# Antibody Fv substitutions against an XRE-family HTH domain

The target was the XRE-family helix-turn-helix (HTH) domain of a bacterial DNA-binding transcriptional regulator.

Target (residues unprefixed): MAEVFGKRVREVRHERGWTQEQLAFEAGVKRAYLSEVENGQRNVSLDVVEKLAKALGVGPEALVAE

Starting Fv (heavy chain H: and light chain L:, each numbered sequentially): VH: QVQLQQSGSEMARPGASVKLPCKASGDTRYIPAVHWVKQRHGHGPEWIGNITTEYGKTNYAEKFKNKVTLTVDRSSRTVYMHLSRLTSEDSAVYYCTRRNILKYTSYWGQGTSLTVSS VL: DILMTQTPLSLPVSLGDQASISCRSSQNLVESDGNNLLEWYLQRPGQSPKLLIYKASNRASGVPDRFSGSGSGTDFTLKISRVEAEDLGIYYCFQRKQAPHTFGGGTKLEIK

Backbone model:
């Protein structure tokens, strides 16, 4: 779960052409935290899912659905 | 399969503006963005920028930032590229393209040929 | 911006030859997950570009296995083991490591 979510966040971020720093700033999280999320090292709350999805400009289903 | 429909040809005069559509059909789940690419005759392609279809978030190459505005109409599943203050340098084929982020499949429109002339 | 340099600019071949096209980036294209964010496209005359290779070495769906991509970091190669007529056109490398996403200048594969 955390590994799949982290990979999808990374893929959508690449689609946007953003660095981790840019996504972290837009989502209101620390860059170090985002790095851990993308590497599958963090379980994230629904709130964080929604923050990342909004910052990336996608619906949350793009990040969590199989 | 996803299909991207673009207009075939557009004509405009210098100084005018133009609005180029890119309409998606098919299953666009996991396809979060539309990218635009400019290709002048005899030249390689240039990435212009992208827009996300859910919330309309944009990212532009600096070169195009004051020339191009991207918008999305979710109800018609159409992205528009607005080009302003046209010059002959804007004459080119403009492609829209999308990617499924799970399968890495890439979809391209057929391109719109824009001619800017007096 | 990441500059993408392709060589050669033109590659004349006979059908059945092996072809090799090089792409060099001005910056490292490796992402933190180890993947190289480098793609190869073919544009046949009068057509839109078609994705051949993603993440440096993965063939896109429907792409024949005579196409292979290799390389890492800043140096990448596309090889075609046995050129067929449908392979003729202009090949572009493309980075999506960071915006602005950038293409190489192209390599025209043509009959000698």
């Amino acid at each position: 779960m955390a590994e799949v979510f982290g990979k999808r966040v990374r893929e959508v971020r690449h689609e946007r052409g953003w660095t981790q720093e840019q996504l972290a700033f837009e989502a209101g999280v620390k860059r170090a935290y985002l790095s851990e999320v993308e590497n599958g090292q963090r379980n994230v709350s629904l709130d964080v899912v929604e923050k990342l999805a909004k910052a990336l400009g996608v619906g949350p289903e793009a990040l969590v659905a199989e | 399969q996803v299909q991207l429909q673009q207009s075939g040809s557009e004509m405009a005069r210098p100084g005018a503006s133009v609005k180029l559509p890119c309409k998606a059909s098919g299953d666009t789940r996991y396809i979060p963005a539309v990218h635009w690419v400019k290709q002048r005759h005899g030249h390689g392609p240039e990435w212009i920028g992208n827009i996300t279809t859910e919330y309309g978030k944009t990212n532009y190459a600096e070169k195009f930032k004051n020339k191009v505005t991207l918008t999305v109409d979710r109800s018609s599943r159409t992205v528009y590229m607005h080009l302003s203050r046209l010059t002959s340098e804007d004459s080119a084929v403009y492609y829209c393209t999308r990617r499924n982020i799970l399968k890495y499949t890439s979809y391209w429109g057929q391109g719109t040929s824009l001619t800017v002339s007096s | 911006d990441i500059l993408m340099t392709q060589t050669p600019l033109s590659l004349p071949v006979s059908l059945g030859d092996q072809a090799s096209i090089s792409c060099r980036s001005s910056q490292n294209l490796v992402e933190s997950d180890g993947n190289n964010l480098l793609e190869w496209y073919l544009q046949r005359p009068g057509q839109s570009p078609k994705l051949l290779i993603y993440k440096a070495s993965n063939r896109a769906s429907g792409v024949p296995d005579r196409f292979s991509g290799s390389g890492s970091g800043t140096d990448f190669t596309l090889k075609i083991s046995r050129v067929e007529a449908e392979d003729l056109g202009i090949y572009y490398c493309f980075q999506r490591k960071q915006a602005p996403h950038t293409f190489g200048g192209g390599t025209k594969l043509e009959i000698k």

All structures and binding outcomes described here were computed predictions, not measurements.

## Mutant 1: H:Arg99 to Asn, H:Ile101 to Lys

Changing H:Arg99 to Asn and H:Ile101 to Lys in CDR-H3 is expected to reduce affinity, so the starting design remained the current lead. The original side chains had rested against the target's helical Glu15 and Glu11, respectively. The mutant could not be placed reliably, leaving the cause unclear, although losing that packing may have contributed.

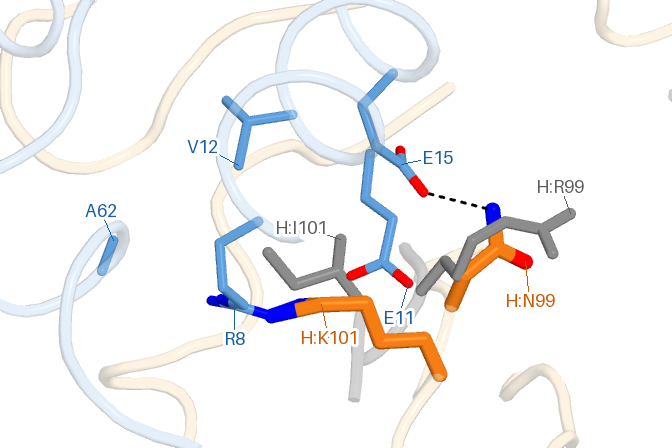
H:Arg99 to Asn and H:Ile101 to Lys near Glu11 and Glu15, with old side chains gray, new ones orange and target residues blue. Throughout, dashed lines are the polar contacts of just the one model drawn; the text goes by what most predictions agree on, which may be fewer bonds.

## Mutant 2: H:Leu102 to Ile, L:Ser32 to Phe

H:Leu102 to Ile with L:Ser32 to Phe is expected to leave affinity about the same, and neither was kept. In CDR-H3, isoleucine lay against Arg8 just as its isomer leucine had. In CDR-L1, serine had only grazed Arg10, while the larger phenylalanine reached Gln20 without evident benefit.

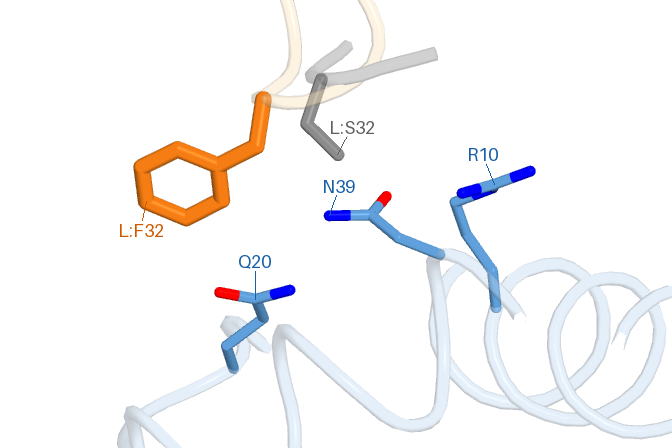
L:Ser32 to Phe beside target Arg10, Gln20 and Asn39.

## Mutant 3: H:Tyr55 to Glu, H:Leu102 to Thr

Little change in affinity is expected from H:Tyr55 to Glu and H:Leu102 to Thr, and the current lead stood. Glutamate in CDR-H2 kept the tyrosine's contact with Gly57 but not Val58. Threonine held Arg8 and added Ala65, while H:Tyr30 lost its hydrogen bond to the Glu66 backbone. These small gains and losses may have cancelled.

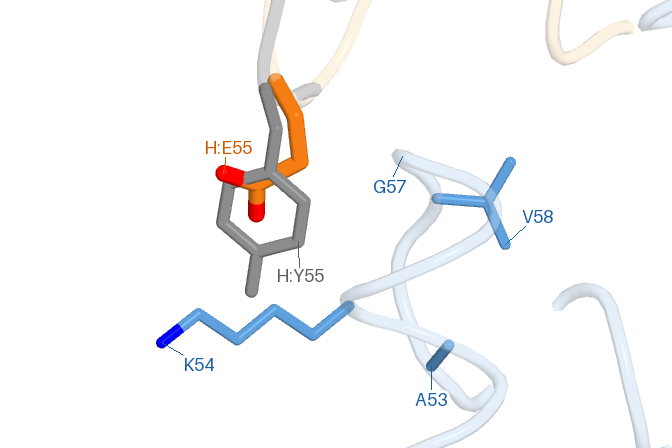
H:Tyr55 to Glu near target Gly57 and Val58.

## Mutant 4: H:Asn50 to Trp, L:Glu31 to Leu

The mutant carrying H:Asn50 to Trp and L:Glu31 to Leu is expected to have similar affinity and was set aside. In CDR-H2, tryptophan traded a hydrogen bond to the Glu15 backbone for packing against Arg16 and Trp18. In CDR-L1, nonpolar leucine gave up glutamate's salt bridge to Arg13 and hydrogen bond to His14. L:Asp33 left Arg10 and took over both, which may have cushioned the loss.

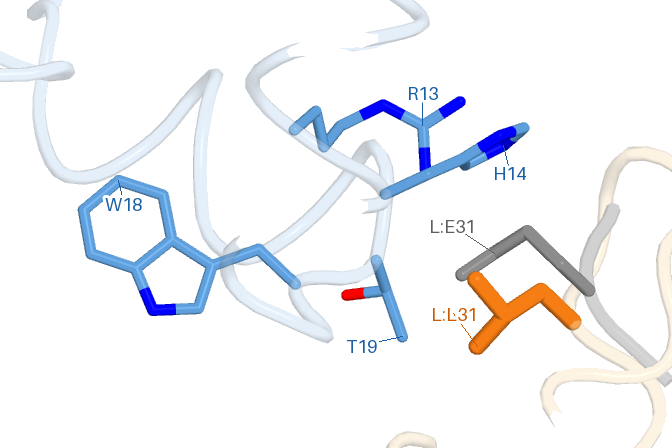
L:Glu31 to Leu near target Arg13 and His14, with the old binder superimposed on the new pose.

## Mutant 5: H:Leu102 to Val, L:Arg96 to Lys

Together, H:Leu102 to Val and L:Arg96 to Lys are expected to enhance affinity greatly, and this mutant became the current lead. Valine still met Arg8. Lysine in CDR-L3 preserved the salt bridge to Glu15 and also settled against His14. Elsewhere, H:Asn50 gained packing and a hydrogen bond with Arg16, and H:Tyr30 exchanged its Glu66 hydrogen bond for contact with Arg8. Slimmer side chains of the same chemistry may have allowed a closer fit, although neither substitution was tested alone.

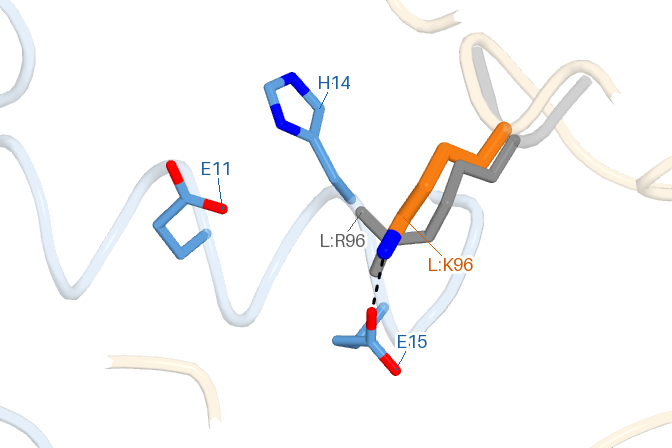
L:Arg96 to Lys beside target Glu11, His14 and Glu15.

## Mutant 6: H:Thr58 to Trp, L:Lys55 to Ala

H:Thr58 to Trp plus L:Lys55 to Ala is expected to reduce affinity relative to the current lead, and the pair was dropped. Tryptophan in CDR-H2 retained the main-chain hydrogen bond to Arg16. Alanine in CDR-L2, short and uncharged, could not replace lysine's salt bridge to Glu11, a plausible cost. H:Asn50 also lost its new contacts with Arg16.

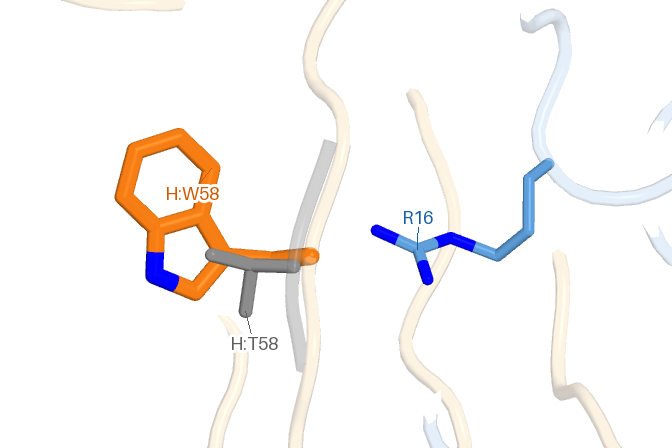
H:Thr58 to Trp next to target Arg16.

## Mutant 7: H:Tyr55 to Ser, L:Glu31 to Trp

Substituting H:Tyr55 to Ser and L:Glu31 to Trp is expected to reduce affinity, so the current lead was unchanged. Serine lost the packing against Gly57 and Val58. Tryptophan lay against Arg10 and His14 but lacked glutamate's polar bonds to Arg13 and His14. Hydrogen bonds from H:Asn50 and H:Thr52 to the target backbone also disappeared, suggesting a wider shift in fit.

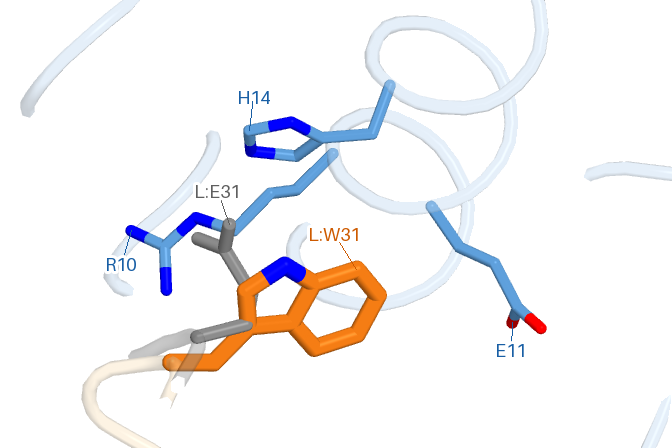
L:Glu31 to Trp near target Arg10 and His14, with the old binder overlaid on the new pose.

## Mutant 8: H:Tyr55 to Phe, H:Asn59 to Arg

With H:Tyr55 to Phe and H:Asn59 to Arg, both in CDR-H2, affinity is expected to hold roughly steady, and neither was adopted. Phenylalanine covered Gly57 and Val58 without needing tyrosine's hydroxyl. Arginine kept the hydrogen bond to the Arg16 backbone, added one to Gly17 and lay along Arg16 and Trp18. H:Thr58 lost its bond to Arg16, perhaps offsetting those gains.

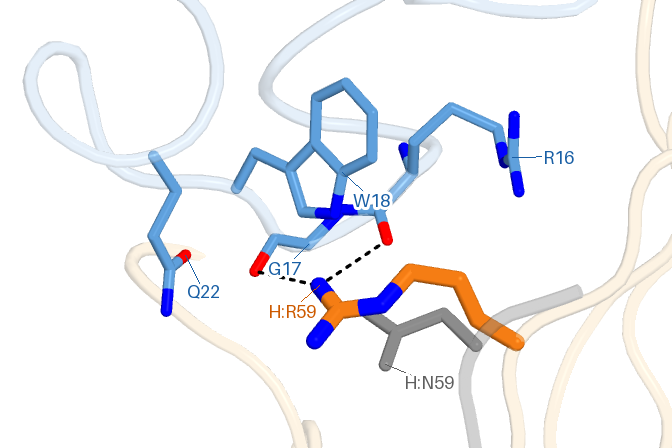
H:Asn59 to Arg beside target Arg16, Gly17 and Trp18.

## Mutant 9: H:Thr52 to Tyr, H:Val102 to Tyr

H:Thr52 to Tyr and H:Val102 to Tyr are expected to reduce affinity sharply and were discarded. Threonine in CDR-H2 had fitted against Arg16 and Gly57, hydrogen bonding to the latter's backbone, while valine had touched Arg8. No dependable pose emerged for the mutant, so crowding by one or both large rings was only a possible explanation.

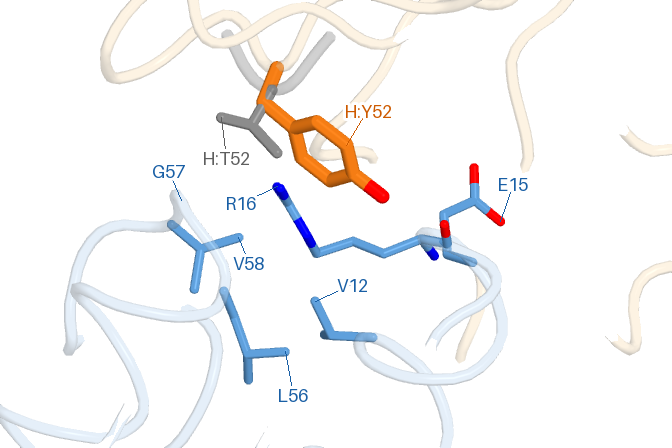
H:Thr52 to Tyr among target Arg16, Gly57 and Val58.

## Mutant 10: H:Tyr55 to Arg, H:Ile101 to Ala

Combining H:Tyr55 to Arg with H:Ile101 to Ala is expected to reduce affinity greatly, and the current lead stayed. Arginine retained contact with Gly57 and Val58 and added hydrogen bonds there, packing against Lys54 and a salt bridge to Glu50. Alanine, however, scarcely reached Glu11, where isoleucine had rested. Hydrophobic bulk in CDR-H3 may have mattered more than the added CDR-H2 contacts.

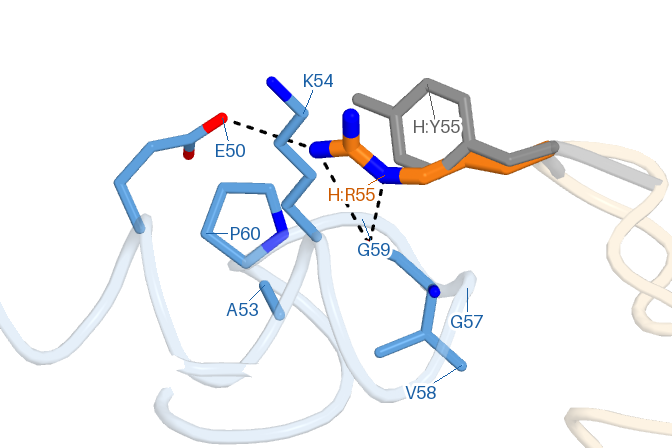
H:Tyr55 to Arg near target Glu50, Lys54, Gly57 and Val58.

## Mutant 11: H:Tyr55 to His, L:Ala99 to Leu

A large reduction in affinity is expected from H:Tyr55 to His with L:Ala99 to Leu, and neither was retained. Histidine touched Gly57 but no longer Val58. Leucine in CDR-L3 still met Gly17 but lost alanine's backbone-to-backbone hydrogen bond with it. Its bulk may have held the target loop away, consistent with lost packing of H:Asn50 against Arg16 and H:His35 against Glu15.

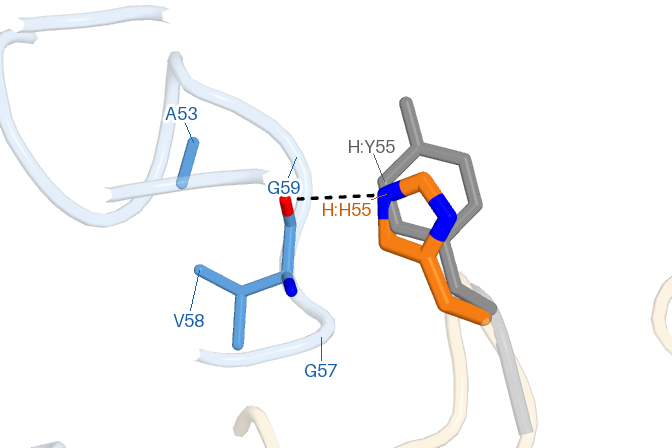
H:Tyr55 to His beside target Gly57 and Val58.

## Mutant 12: H:Asn59 to Thr, L:Lys55 to Arg

H:Asn59 to Thr paired with L:Lys55 to Arg is expected to reduce affinity and was not carried forward. Arginine preserved the Glu11 salt bridge, and threonine hydrogen bonded to Arg16, though no longer to its backbone. Both H:Asn50 and H:Thr58 lost contacts with Arg16, so a loosened network around that residue may have been responsible.

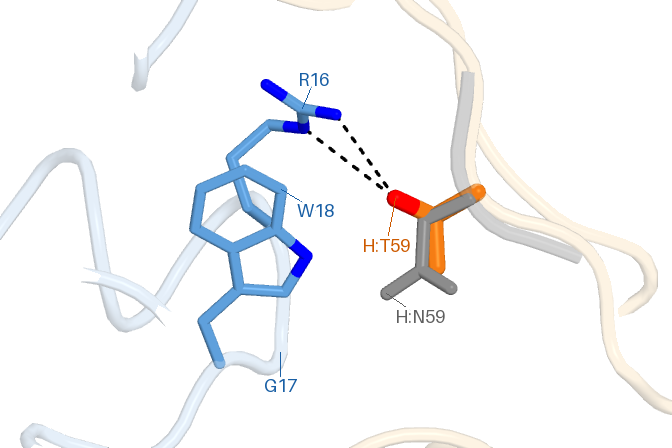
H:Asn59 to Thr near target Arg16, Gly17 and Trp18.

## Mutant 13: H:Glu54 to Ser, L:Asp33 to Glu

After H:Glu54 to Ser and L:Asp33 to Glu, affinity is expected to be essentially unchanged, and the current lead stood. Serine in CDR-H2 kept the Val58 contact while removing a negative charge near Glu61. Glutamate in CDR-L1 reproduced aspartate's salt bridge to Arg10. Any relief from repulsion may have been balanced by lost packing at Arg8 and the broken salt bridge between L:Glu31 and Arg13.

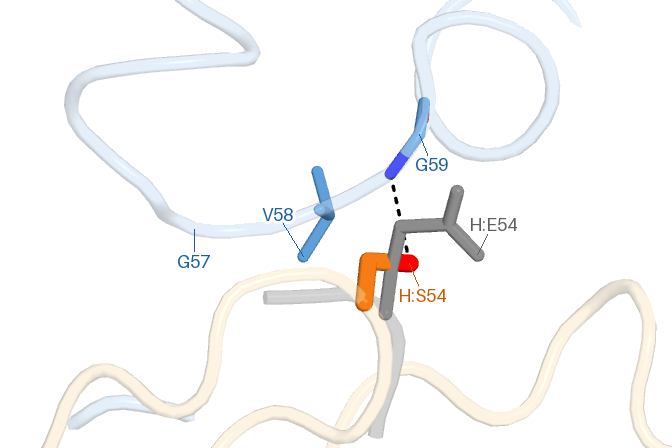
H:Glu54 to Ser next to target Gly57, Val58 and Gly59.

## Mutant 14: H:Tyr55 to Thr, L:Val30 to Leu

Changing H:Tyr55 to Thr and L:Val30 to Leu is expected to enhance affinity, and both entered the current lead. Threonine only brushed Gly57, giving up tyrosine's packing, and neither valine nor leucine in CDR-L1 made lasting target contact. Direct contacts therefore did not explain the result. The benefit may have come from repositioning: hydrogen bonds formed from H:Asn59 to the Gly17 backbone and from the L:Lys97 backbone to His14, while H:Thr52 lost its bond to Gly57.

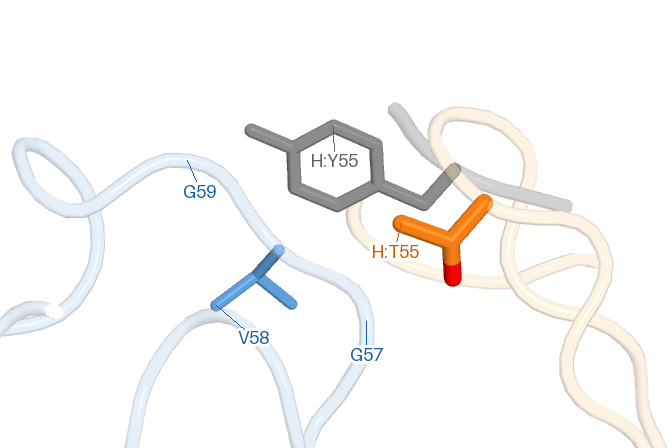
H:Tyr55 to Thr near target Gly57, Val58 and Gly59.

## Mutant 15: H:Thr58 to Arg, L:Lys97 to Leu

Against the current lead, H:Thr58 to Arg with L:Lys97 to Leu is expected to reduce affinity severely, and both were dropped. Arginine made a main-chain hydrogen bond to Arg16, which threonine by then only grazed. Leucine in CDR-L3 lost lysine's backbone bond to His14 and merely skimmed Gly17 and Trp18. H:Asn50 and H:Asn59 also lost bonds to the Arg16 and Gly17 backbones, suggesting poorer alignment of the loops.

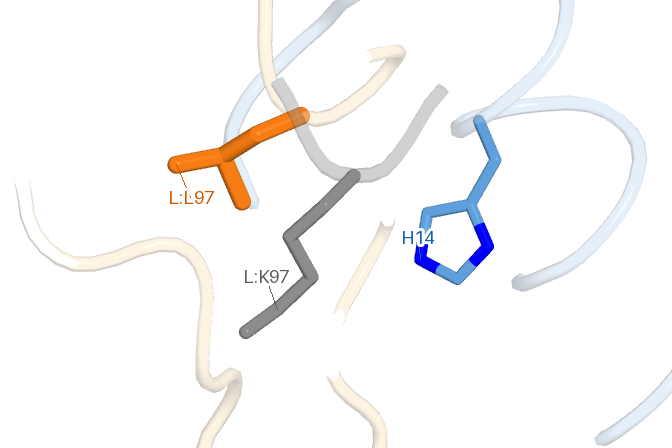
L:Lys97 to Leu beside target His14.

## Mutant 16: L:Glu31 to Thr, L:His101 to Phe

L:Glu31 to Thr and L:His101 to Phe are expected to enhance affinity, making this mutant the current lead. Threonine gave up glutamate's interactions with Arg10, Arg13 and His14, apart from a faint touch on His14. Phenylalanine in CDR-L3 replaced a hydrogen bond to the His14 backbone with packing against Gly17, whose lack of a side chain can let a flat ring approach.

H:Pro32 and H:Ala33 newly met Arg16, and H:Lys57 reached Glu26. This added packing may have outweighed the losses, which included the salt bridge from L:Lys96 to Glu15.

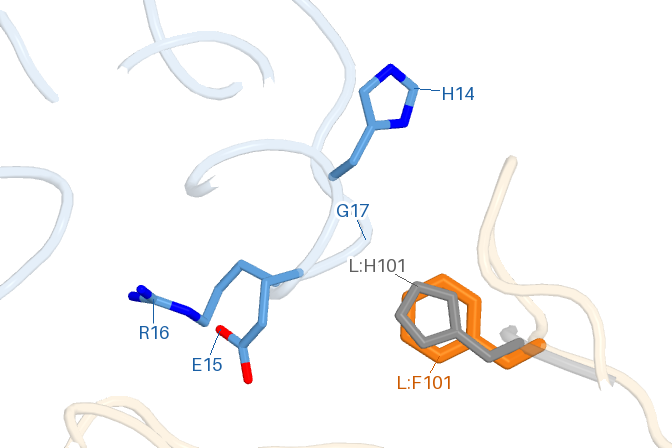
L:His101 to Phe near target His14, Glu15, Arg16 and Gly17.

## Mutant 17: H:Ile101 to Pro, L:Ser32 to Ile

Reduced affinity is expected from H:Ile101 to Pro with L:Ser32 to Ile, so neither was kept. Proline, which has no backbone NH, retained contact with Val12 but lost isoleucine's main-chain hydrogen bond to Arg8 and packing against Glu15. In CDR-L1, isoleucine lacked serine's hydroxyl and lost the hydrogen bond to Arg10. Either loss could have contributed.

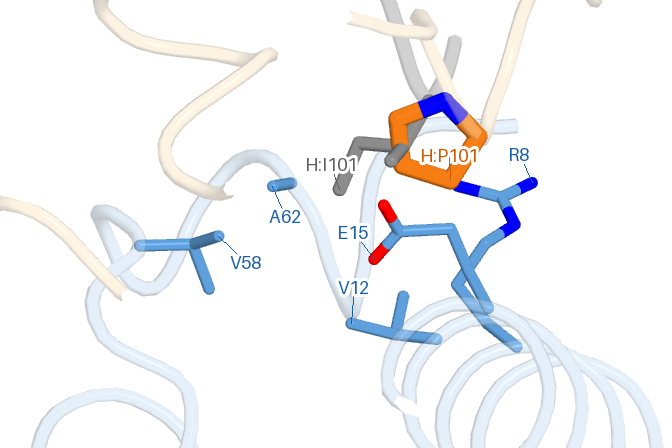
H:Ile101 to Pro among target Arg8, Val12 and Glu15.

## Mutant 18: H:Thr28 to Ile, H:Val34 to Ser

The CDR-H1 substitutions H:Thr28 to Ile and H:Val34 to Ser are expected to reduce affinity and were not adopted. Neither position steadily contacted the target before or after. Between them, H:Pro32 and H:Ala33 lost their packing against Arg16, although contacts with Glu15 returned elsewhere. The effect was probably indirect, perhaps through the shape of the loop.

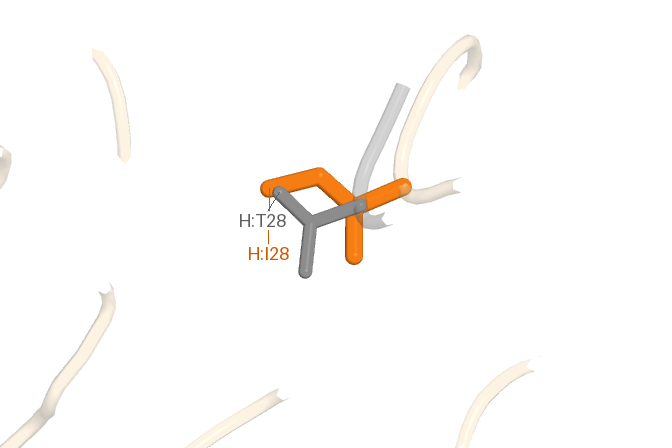
H:Thr28 to Ile, with no target residue near enough to be drawn.

## The resulting design

Mutant 16 was the best overall and is expected to have greatly enhanced affinity over the starting Fv. It carried H:Tyr55 to Thr, H:Leu102 to Val, L:Val30 to Leu, L:Glu31 to Thr, L:Arg96 to Lys and L:His101 to Phe.

Final Fv: VH: QVQLQQSGSEMARPGASVKLPCKASGDTRYIPAVHWVKQRHGHGPEWIGNITTETGKTNYAEKFKNKVTLTVDRSSRTVYMHLSRLTSEDSAVYYCTRRNIVKYTSYWGQGTSLTVSS VL: DILMTQTPLSLPVSLGDQASISCRSSQNLLTSDGNNLLEWYLQRPGQSPKLLIYKASNRASGVPDRFSGSGSGTDFTLKISRVEAEDLGIYYCFQKKQAPFTFGGGTKLEIK

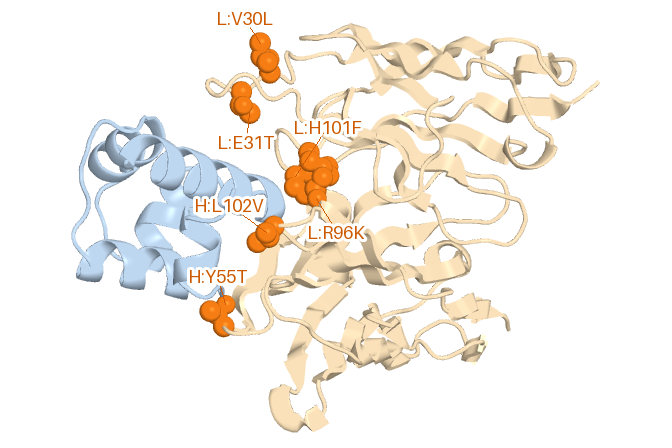
The final complex, with the target pale blue, the binder pale orange and side chains that differ from the start as orange spheres.

## What this target wants from a binder

Along the target helix from Lys7 to Arg16, the predictions favored complementary charges and hydroxyl groups: L:Asp33 and L:Ser32 at Arg10, and L:Lys55 and H:Tyr104 at Glu11. Aliphatic side chains supplied packing, with H:Ile101 against Val12 and Glu15, L:Leu37 against His14 and compact H:Val102 against nearby Ala65.

From His14 to Trp18, they favored hydrogen bonds from polar H:His35, H:Asn50 and H:Asn59 and from the L:Lys97 backbone. Small H:Pro32, H:Ala33 and H:Thr52 surrounded Arg16, while small L:Ala99 and aromatic L:Phe101 covered Gly17. Farther out, H:Lys57 paired with Glu26, and H:Tyr30 lay against Glu61 and Ala62. Extensive contacts from H:55 and L:31 appeared dispensable.

Because substitutions came in pairs, individual effects remained uncertain. With that caution, the predictions disfavored replacing H:Ile101, L:Lys55 or L:Lys97, putting large rings at H:52 and H:102 together, enlarging H:Thr58 or L:Ala99, and disturbing CDR-H1. Overall, they favored a close fit around Arg16 and Gly17 over simply adding contacts.